# Mutating a minibinder against RraB

The target is the ribonuclease E inhibitor RraB from Gammaproteobacteria.

Target sequence: MSVISKLMEASEADTDVLRRLNAEGDDFSKFREVDFTFKCESKDKADTVAGFLDDFQYGKASVIVEEDLYMVQLLIEMPVTQNILLCVSGFMTCIAELYNVEIDGWGCIAQNGT

Starting binder sequence: QFPPPLELDNPEDATASAGVSHFDPEKLEALMDELIEEAKEYPNGEAFTRPDEDDPDDIVRVVRLKQDGMVLDVELSGKGLLVTFTPLAVALQ

Predicted structure:
Amino acid sequence: MSVISKLMEASEADTDVLRRLNAEGDDFSKFREVDFTFKCESKDKADTVAGFLDDFQYGKASVIVEEDLYMVQLLIEMPVTQNILLCVSGFMTCIAELYNVEIDGWGCIAQNGT
Amino acid sequence: QFPPPLELDNPEDATASAGVSHFDPEKLEALMDELIEEAKEYPNGEAFTRPDEDDPDDIVRVVRLKQDGMVLDVELSGKGLLVTFTPLAVALQ
């Protein structure tokens, strides 16, 4: 799949998540912990990606190993307004492309007014 | 429940970007070359250059796609690779 297609598909998926958060009454402007997840084929690749993300302060990166799955979790304190979230997600899609790993999406806990 | 492209009180606040300036410059250039070739396969895809707003000696390479009420921009300059999604109404202003 082309990189442009990956970026556009990511934006569609991101918008769907935001629609669900909106239905839960989320205040998108509030900062919250957002997690981005990458799937890697090996522990060495996961360690490399996590090291890059952490060394250059893109967020707090860690490696999660469950059975044969090697995942990188990146935690960022950020709002989830549509333009900010889509831009960060597109950036993560580009990182995944540069390292030949798969982006698995993002999540957060909904933030209601307060 | 998100409406189509939003009009915002301050259009500058609608634009955000994220970059990978710390990655290998040769791989960033290769990714940009790939994006430029891919954009040719879209009737609404564009590739162009512009001077950086803050440093006119820094030439920004741009791939732009206008689709589904959004403008995707991927830019490579001395600042790195930047990804921007902008609602089409804001991008036209």

All structures and binding effects described here are computed predictions, not laboratory measurements.

## p.Thr15His and p.Thr84Trp

The starting binder is the first parent. Its loop residue Thr15 grazes target Asn83, while strand residue Thr84 has no stable target contact. What do histidine and tryptophan do here?

Prediction: The pair is expected to weaken binding. Neither residue gains a contact, although the binder shifts and its Leu6 meets target Tyr58. The contacts do not explain the loss.

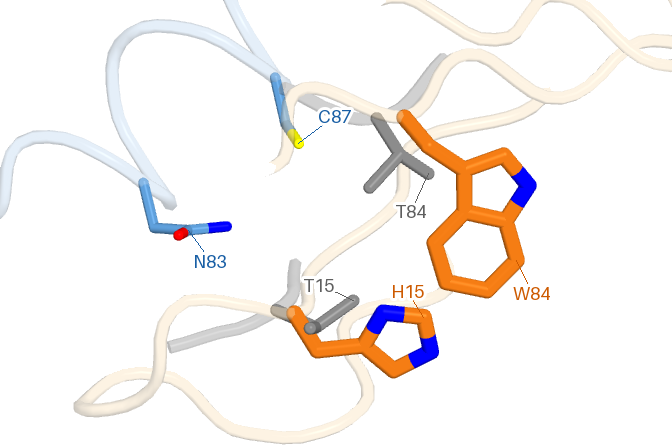
The p.Thr15His and p.Thr84Trp mutant, with old side chains gray, new ones orange, and target Asn83 and Cys87 blue. Throughout, dashed lines are the polar contacts of just the one model drawn; the text follows the consensus of the predictions, so the two can differ.

## p.Leu35Arg

Leu35, in the binder's helix, rests against target Val3. How does arginine fare in its place?

Prediction: This mutant is expected to be a much weaker binder, and it cannot be placed reliably on the target. Burying a charge beside the hydrophobic valine is probably costly.

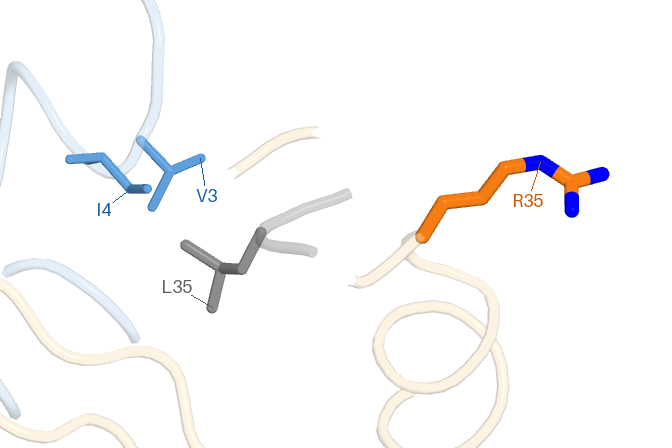
p.Leu35Arg overlaid on the parent's pose, with target Val3 and Ile4.

## p.Leu81Val

On the binder's fifth strand, Leu81 touches target Cys94. What happens when it is shortened to valine?

Prediction: Binding is predicted to weaken. Val81 makes no lasting target contact, and binder Ala14 and Ala16 lose their respective links to target Asn83 and Ile84. The shorter side chain may loosen the sheet's fit.

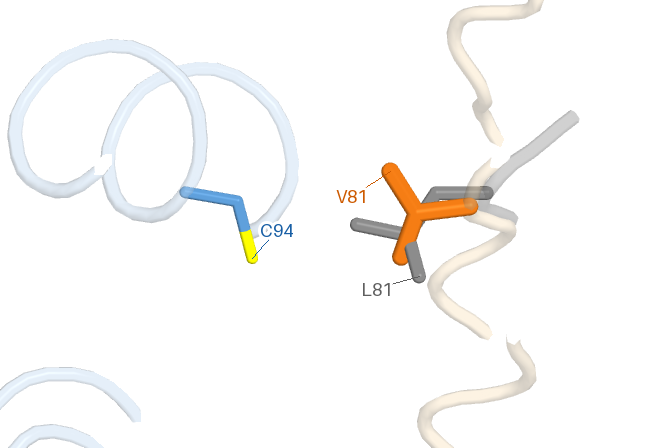
p.Leu81Val with target Cys94.

## p.Val83Trp

Binder Val83, on the same strand, lies against target Gly90 and Phe91. What does tryptophan change?

Prediction: The mutation is predicted to weaken binding. Trp83 keeps both partners and adds target Cys94, but binder Leu72 parts from target Leu7. The large ring may wedge neighbouring surfaces apart.

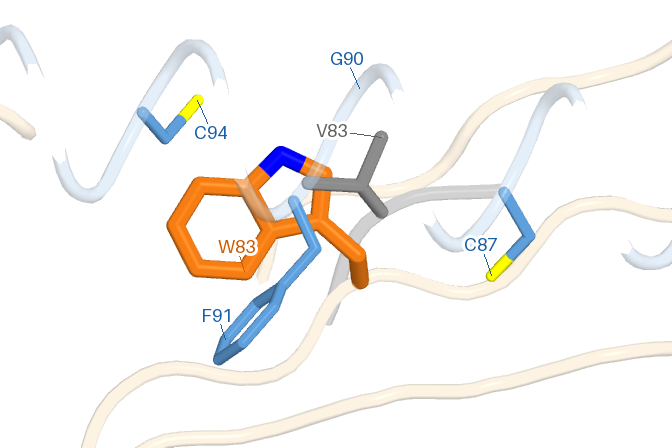
p.Val83Trp with target Cys87, Gly90, Phe91 and Cys94.

## p.Leu31Trp and p.Glu38Tyr

In the binder's helix, Leu31 contacts target Val3 and Leu98. Binder Glu38 sits against target Ser2, Val3 and Ile4, hydrogen bonding to the backbone of the latter two. What if both become aromatic?

Prediction: A weaker binder is expected. In a shifted pose, Trp31 trades target Val3 for Cys94 and Glu97, while Tyr38 keeps its neighbours but loses the hydrogen bonds. A carboxylate probably suits the start of this target helix better, though either mutation could be responsible.

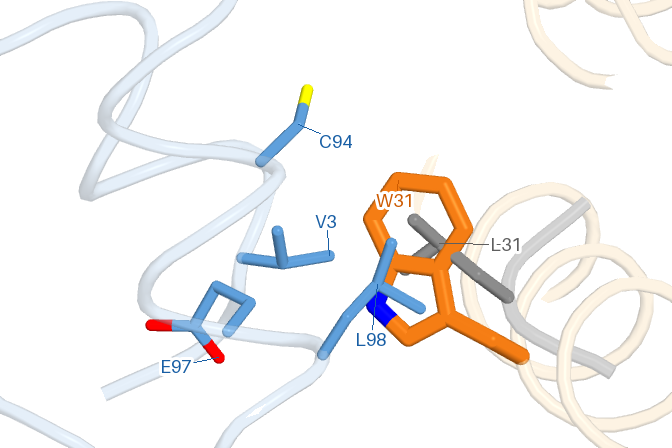
p.Leu31Trp with target Val3, Cys94, Glu97 and Leu98.

## p.Gln67Glu

Gln67, on the binder's third strand, only brushes target Met8. Does an acidic replacement matter?

Prediction: Predicted binding is essentially unchanged, and the parent stays. Glu67 settles against target Met8, but the pose shifts and binder Ala14 and Ala16 lose links to target Asn83 and Ile84. Gain and losses may cancel.

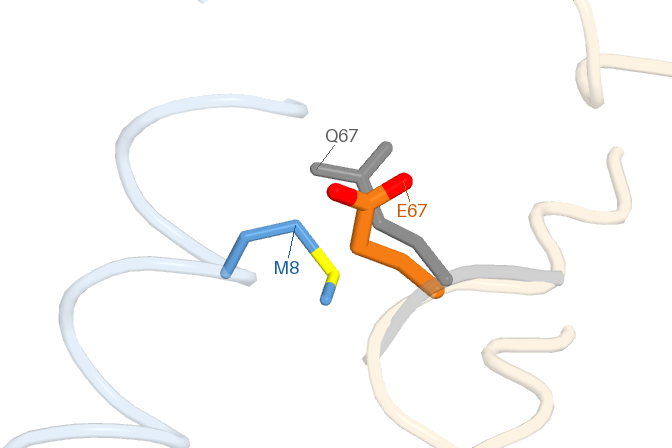
p.Gln67Glu with target Met8.

## p.Leu35Trp

Back in the binder's helix, Leu35 touches target Val3. How does tryptophan compare?

Prediction: The mutant is expected to bind about as well as the parent and is not carried forward. Trp35 keeps target Val3 and reaches Cys94 and Glu97, while the binder moves, making some contacts and breaking others. This position seems to tolerate bulk better than charge.

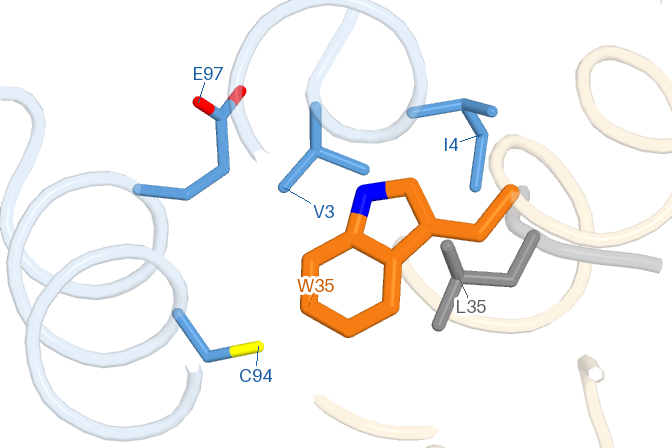
p.Leu35Trp with target Val3, Ile4, Cys94 and Glu97.

## p.Leu31Arg

The binder's helical Leu31 nestles against target Val3 and Leu98. What is the effect of arginine?

Prediction: It is predicted to weaken binding sharply, and no trustworthy bound arrangement emerges. The two hydrophobic partners likely offer little compensation for stripping water from a charged group.

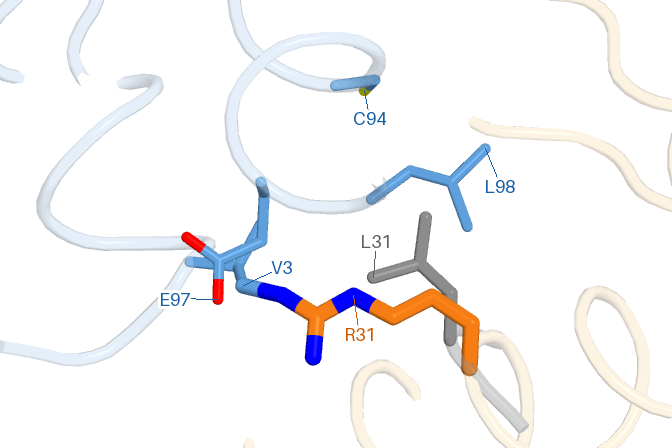
p.Leu31Arg with target Val3, Cys94, Glu97 and Leu98.

## p.Leu31Lys

Lysine carries its charge on a smaller group. How does it behave in place of binder Leu31, beside target Val3 and Leu98?

Prediction: This too is expected to be a far weaker binder, with no dependable pose. Together, the two charged mutants suggest a need for a nonpolar side chain, even with target Glu97 nearby.

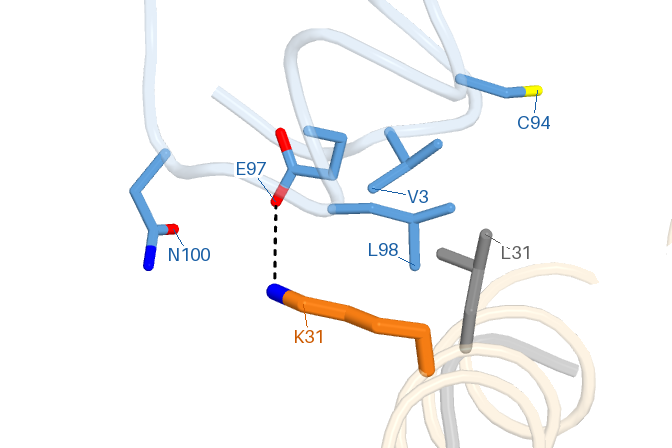
p.Leu31Lys with target Val3, Cys94, Glu97, Leu98 and Asn100.

## p.Pro5Leu

Pro5 lies in a loop near the binder's N-terminus and has no consistent target contact. What does leucine do there?

Prediction: The mutation is predicted to strengthen binding greatly, and this mutant becomes the parent. Leu5 has no consistent contact either, but the pose changes. Binder Leu65, Gln67 and Val74 engage target Leu7, Met8 and Cys94, respectively, while binder Leu81 and Val83 leave target Cys94 and Gly90. The benefit looks indirect, perhaps because removing proline frees the backbone.

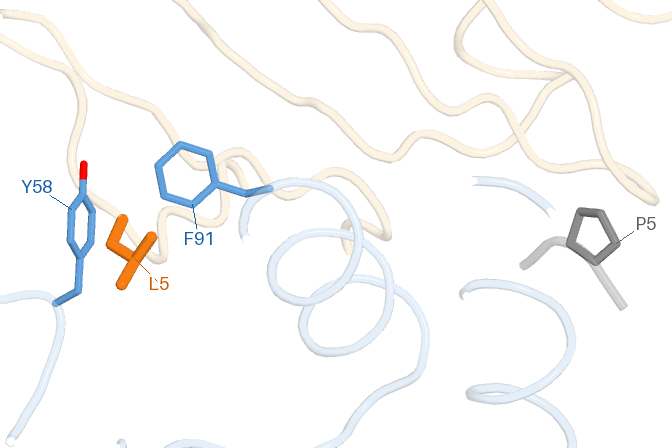
p.Pro5Leu with target Tyr58 and Phe91, the old binder overlaid on the new pose.

## p.Lys27Glu and p.Asp52Asn

In the new parent, helix residue Lys27 skims target Leu98, and loop residue Asp52 has no regular target partner. What follows from reversing one charge and removing the other?

Prediction: Together they are predicted to weaken binding. Glu27 and Asn52 engage the target as little as their predecessors, so the contacts offer no explanation.

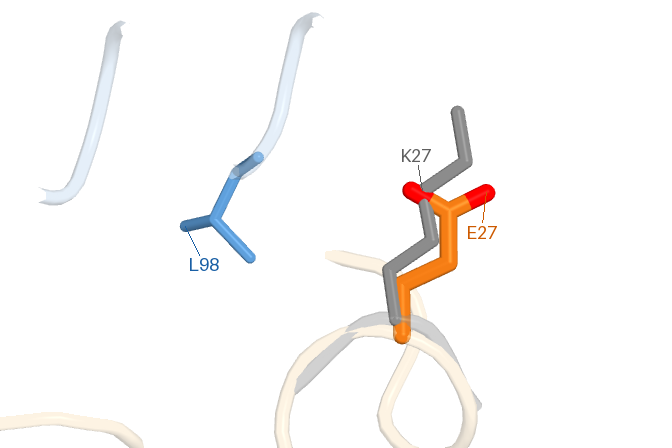
p.Lys27Glu with target Leu98.

## p.Val83Gln

In this parent, strand residue Val83 leans on target Phe91. How does glutamine fare?

Prediction: A much weaker binder is expected. Gln83 touches target Gly90 and hydrogen bonds to the Phe91 backbone, but binder Leu65 and Val74 lose target Leu7 and Cys94. Taken with the tryptophan mutant, this suggests that the site prefers a compact, nonpolar residue.

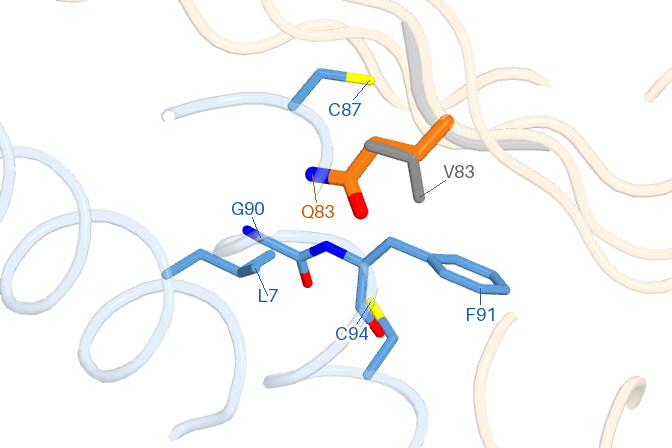
p.Val83Gln with target Leu7, Cys87, Gly90, Phe91 and Cys94.

## p.Leu65Gln

From the binder's third strand, Leu65 contacts target Ile4, Leu7 and Met8. What if it becomes glutamine?

Prediction: The change is predicted to weaken binding. Gln65 retains target Ile4 and Met8 but loses Leu7. A polar amide is probably a poorer match for this greasy helix face.

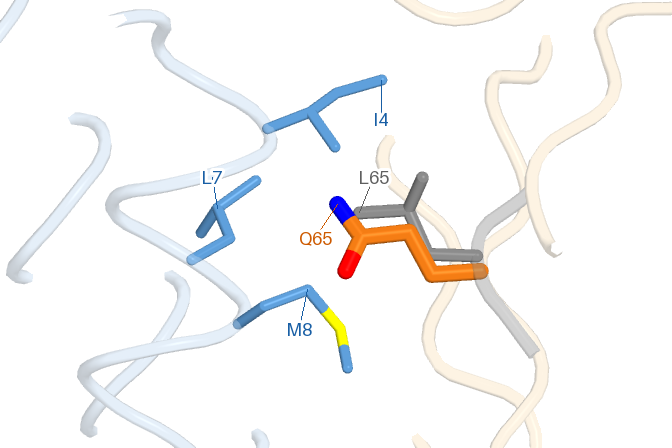
p.Leu65Gln with target Ile4, Leu7 and Met8.

## p.Ala16Trp

Ala16, on the binder's first strand, sits against target Asn83, Ile84 and Cys87. What comes of a larger side chain?

Prediction: Binding is expected to be far weaker. Trp16 keeps the same partners, while binder Glu38 and Val74 lose packing against target Val3 and Cys94. The ring likely overfills a space suited to a methyl group.

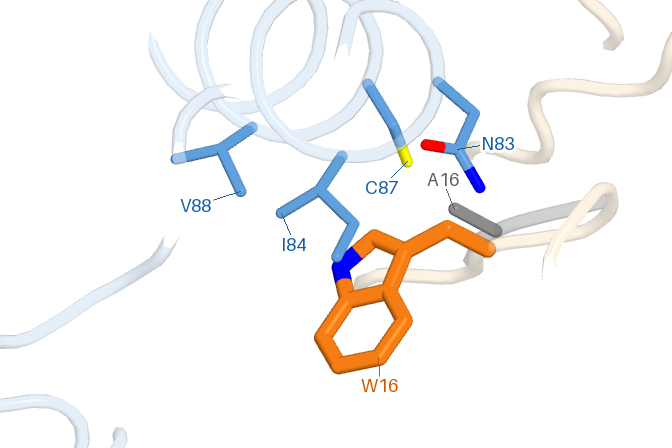
p.Ala16Trp with target Asn83, Ile84, Cys87 and Val88.

## p.Gly19Trp and p.Leu28Val

The binder's first strand makes a backbone hydrogen bond from Gly19 to target Tyr58, and its helix sets Leu28 against target Leu98. What happens when one residue grows and the other shrinks?

Prediction: The combination is predicted to weaken binding severely. Trp19 loses the hydrogen bond, Val28 hardly reaches target Leu98, and binder Ala14 loses its bond to target Asn83. Crowding at one site, a gap at the other, or both could be responsible.

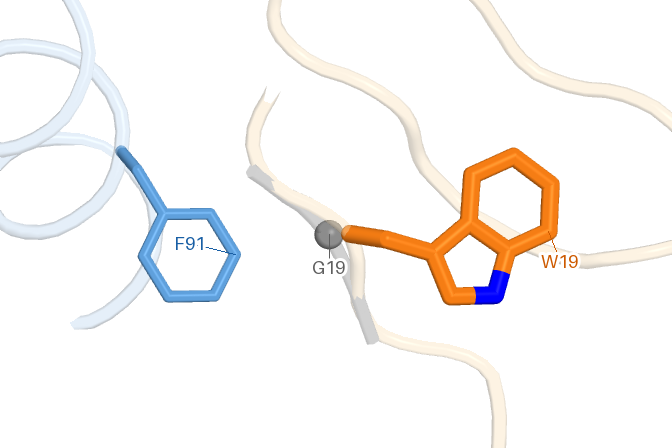
p.Gly19Trp with target Phe91.

## p.Glu34Arg and p.Phe85Val

The parent's helix residue Glu34 touches target Val3, and its fifth-strand Phe85 contacts target Asn83, Leu86 and Cys87. How do arginine and valine compare?

Prediction: This mutant is expected to be a stronger binder, and both mutations are kept. Arg34 forms a salt bridge with target Glu97, and Val85 retains the phenylalanine's partners. Binder Met70 now meets target Gln82, Asn83 and Leu86, while binder Val74 leaves target Cys94. Charge pairing and extra room for the methionine may both help, but neither mutation is tested alone.

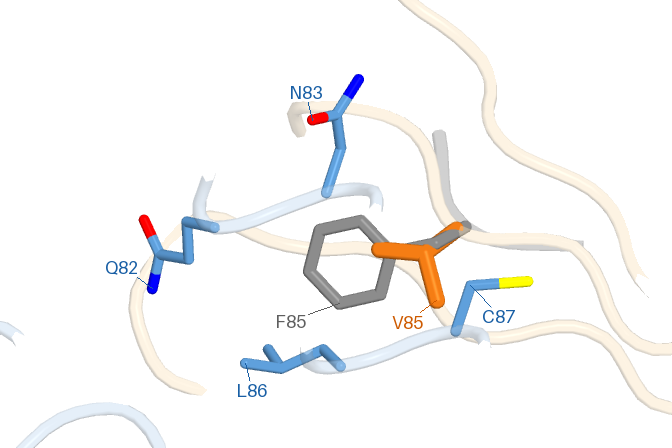
p.Phe85Val with target Gln82, Asn83, Leu86 and Cys87.

## What RraB wants from a binder

The best design carries p.Pro5Leu, p.Glu34Arg and p.Phe85Val. It has a confidently modelled interface and is predicted to bind much more strongly than the starting binder.

Final sequence: QFPPLLELDNPEDATASAGVSHFDPEKLEALMDRLIEEAKEYPNGEAFTRPDEDDPDDIVRVVRLKQDGMVLDVELSGKGLLVTVTPLAVALQ

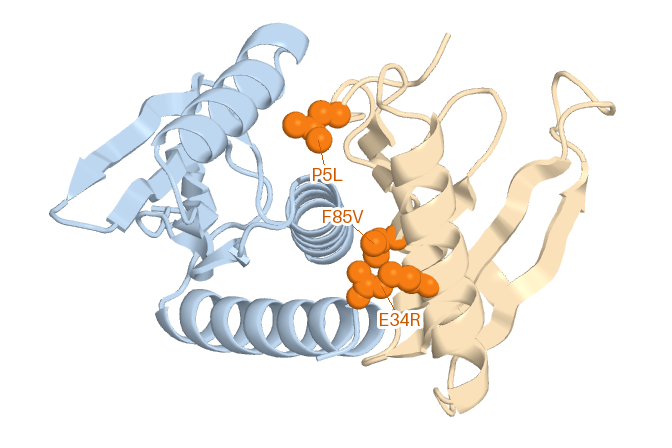
The final complex, with the target pale blue, the binder pale orange and the mutated side chains as orange spheres.

The predictions favor hydrophobic cover for the target's helices. Binder Phe23, Leu28, Leu31 and Leu35 cover the region around target Val3 and Leu98, binder Leu65 meets target Ile4, Leu7 and Met8, and binder Ala18, Val20 and Val83 surround target Phe91. Side chains appear best kept small at binder position 16 and compact and nonpolar at 83, whereas 35 tolerates a ring.

The favored polar links are backbone hydrogen bonds from binder Asp13 and Ala14 to target Asn83 and from binder Gly19 to target Tyr58, plus those from binder Glu38 to the target's N-terminal backbone. The predictions also favor binder Arg34 opposite target Glu97, in combination with binder Val85. They prefer leucine to proline at binder position 5, which touches target Tyr58 in the final model.

They argue against positive charge at binder positions 31 and 35, glutamine at 65 and 83, bulky rings at 16 and 83, and shortening Leu81. An added contact seems to count for little if it disturbs the fit elsewhere.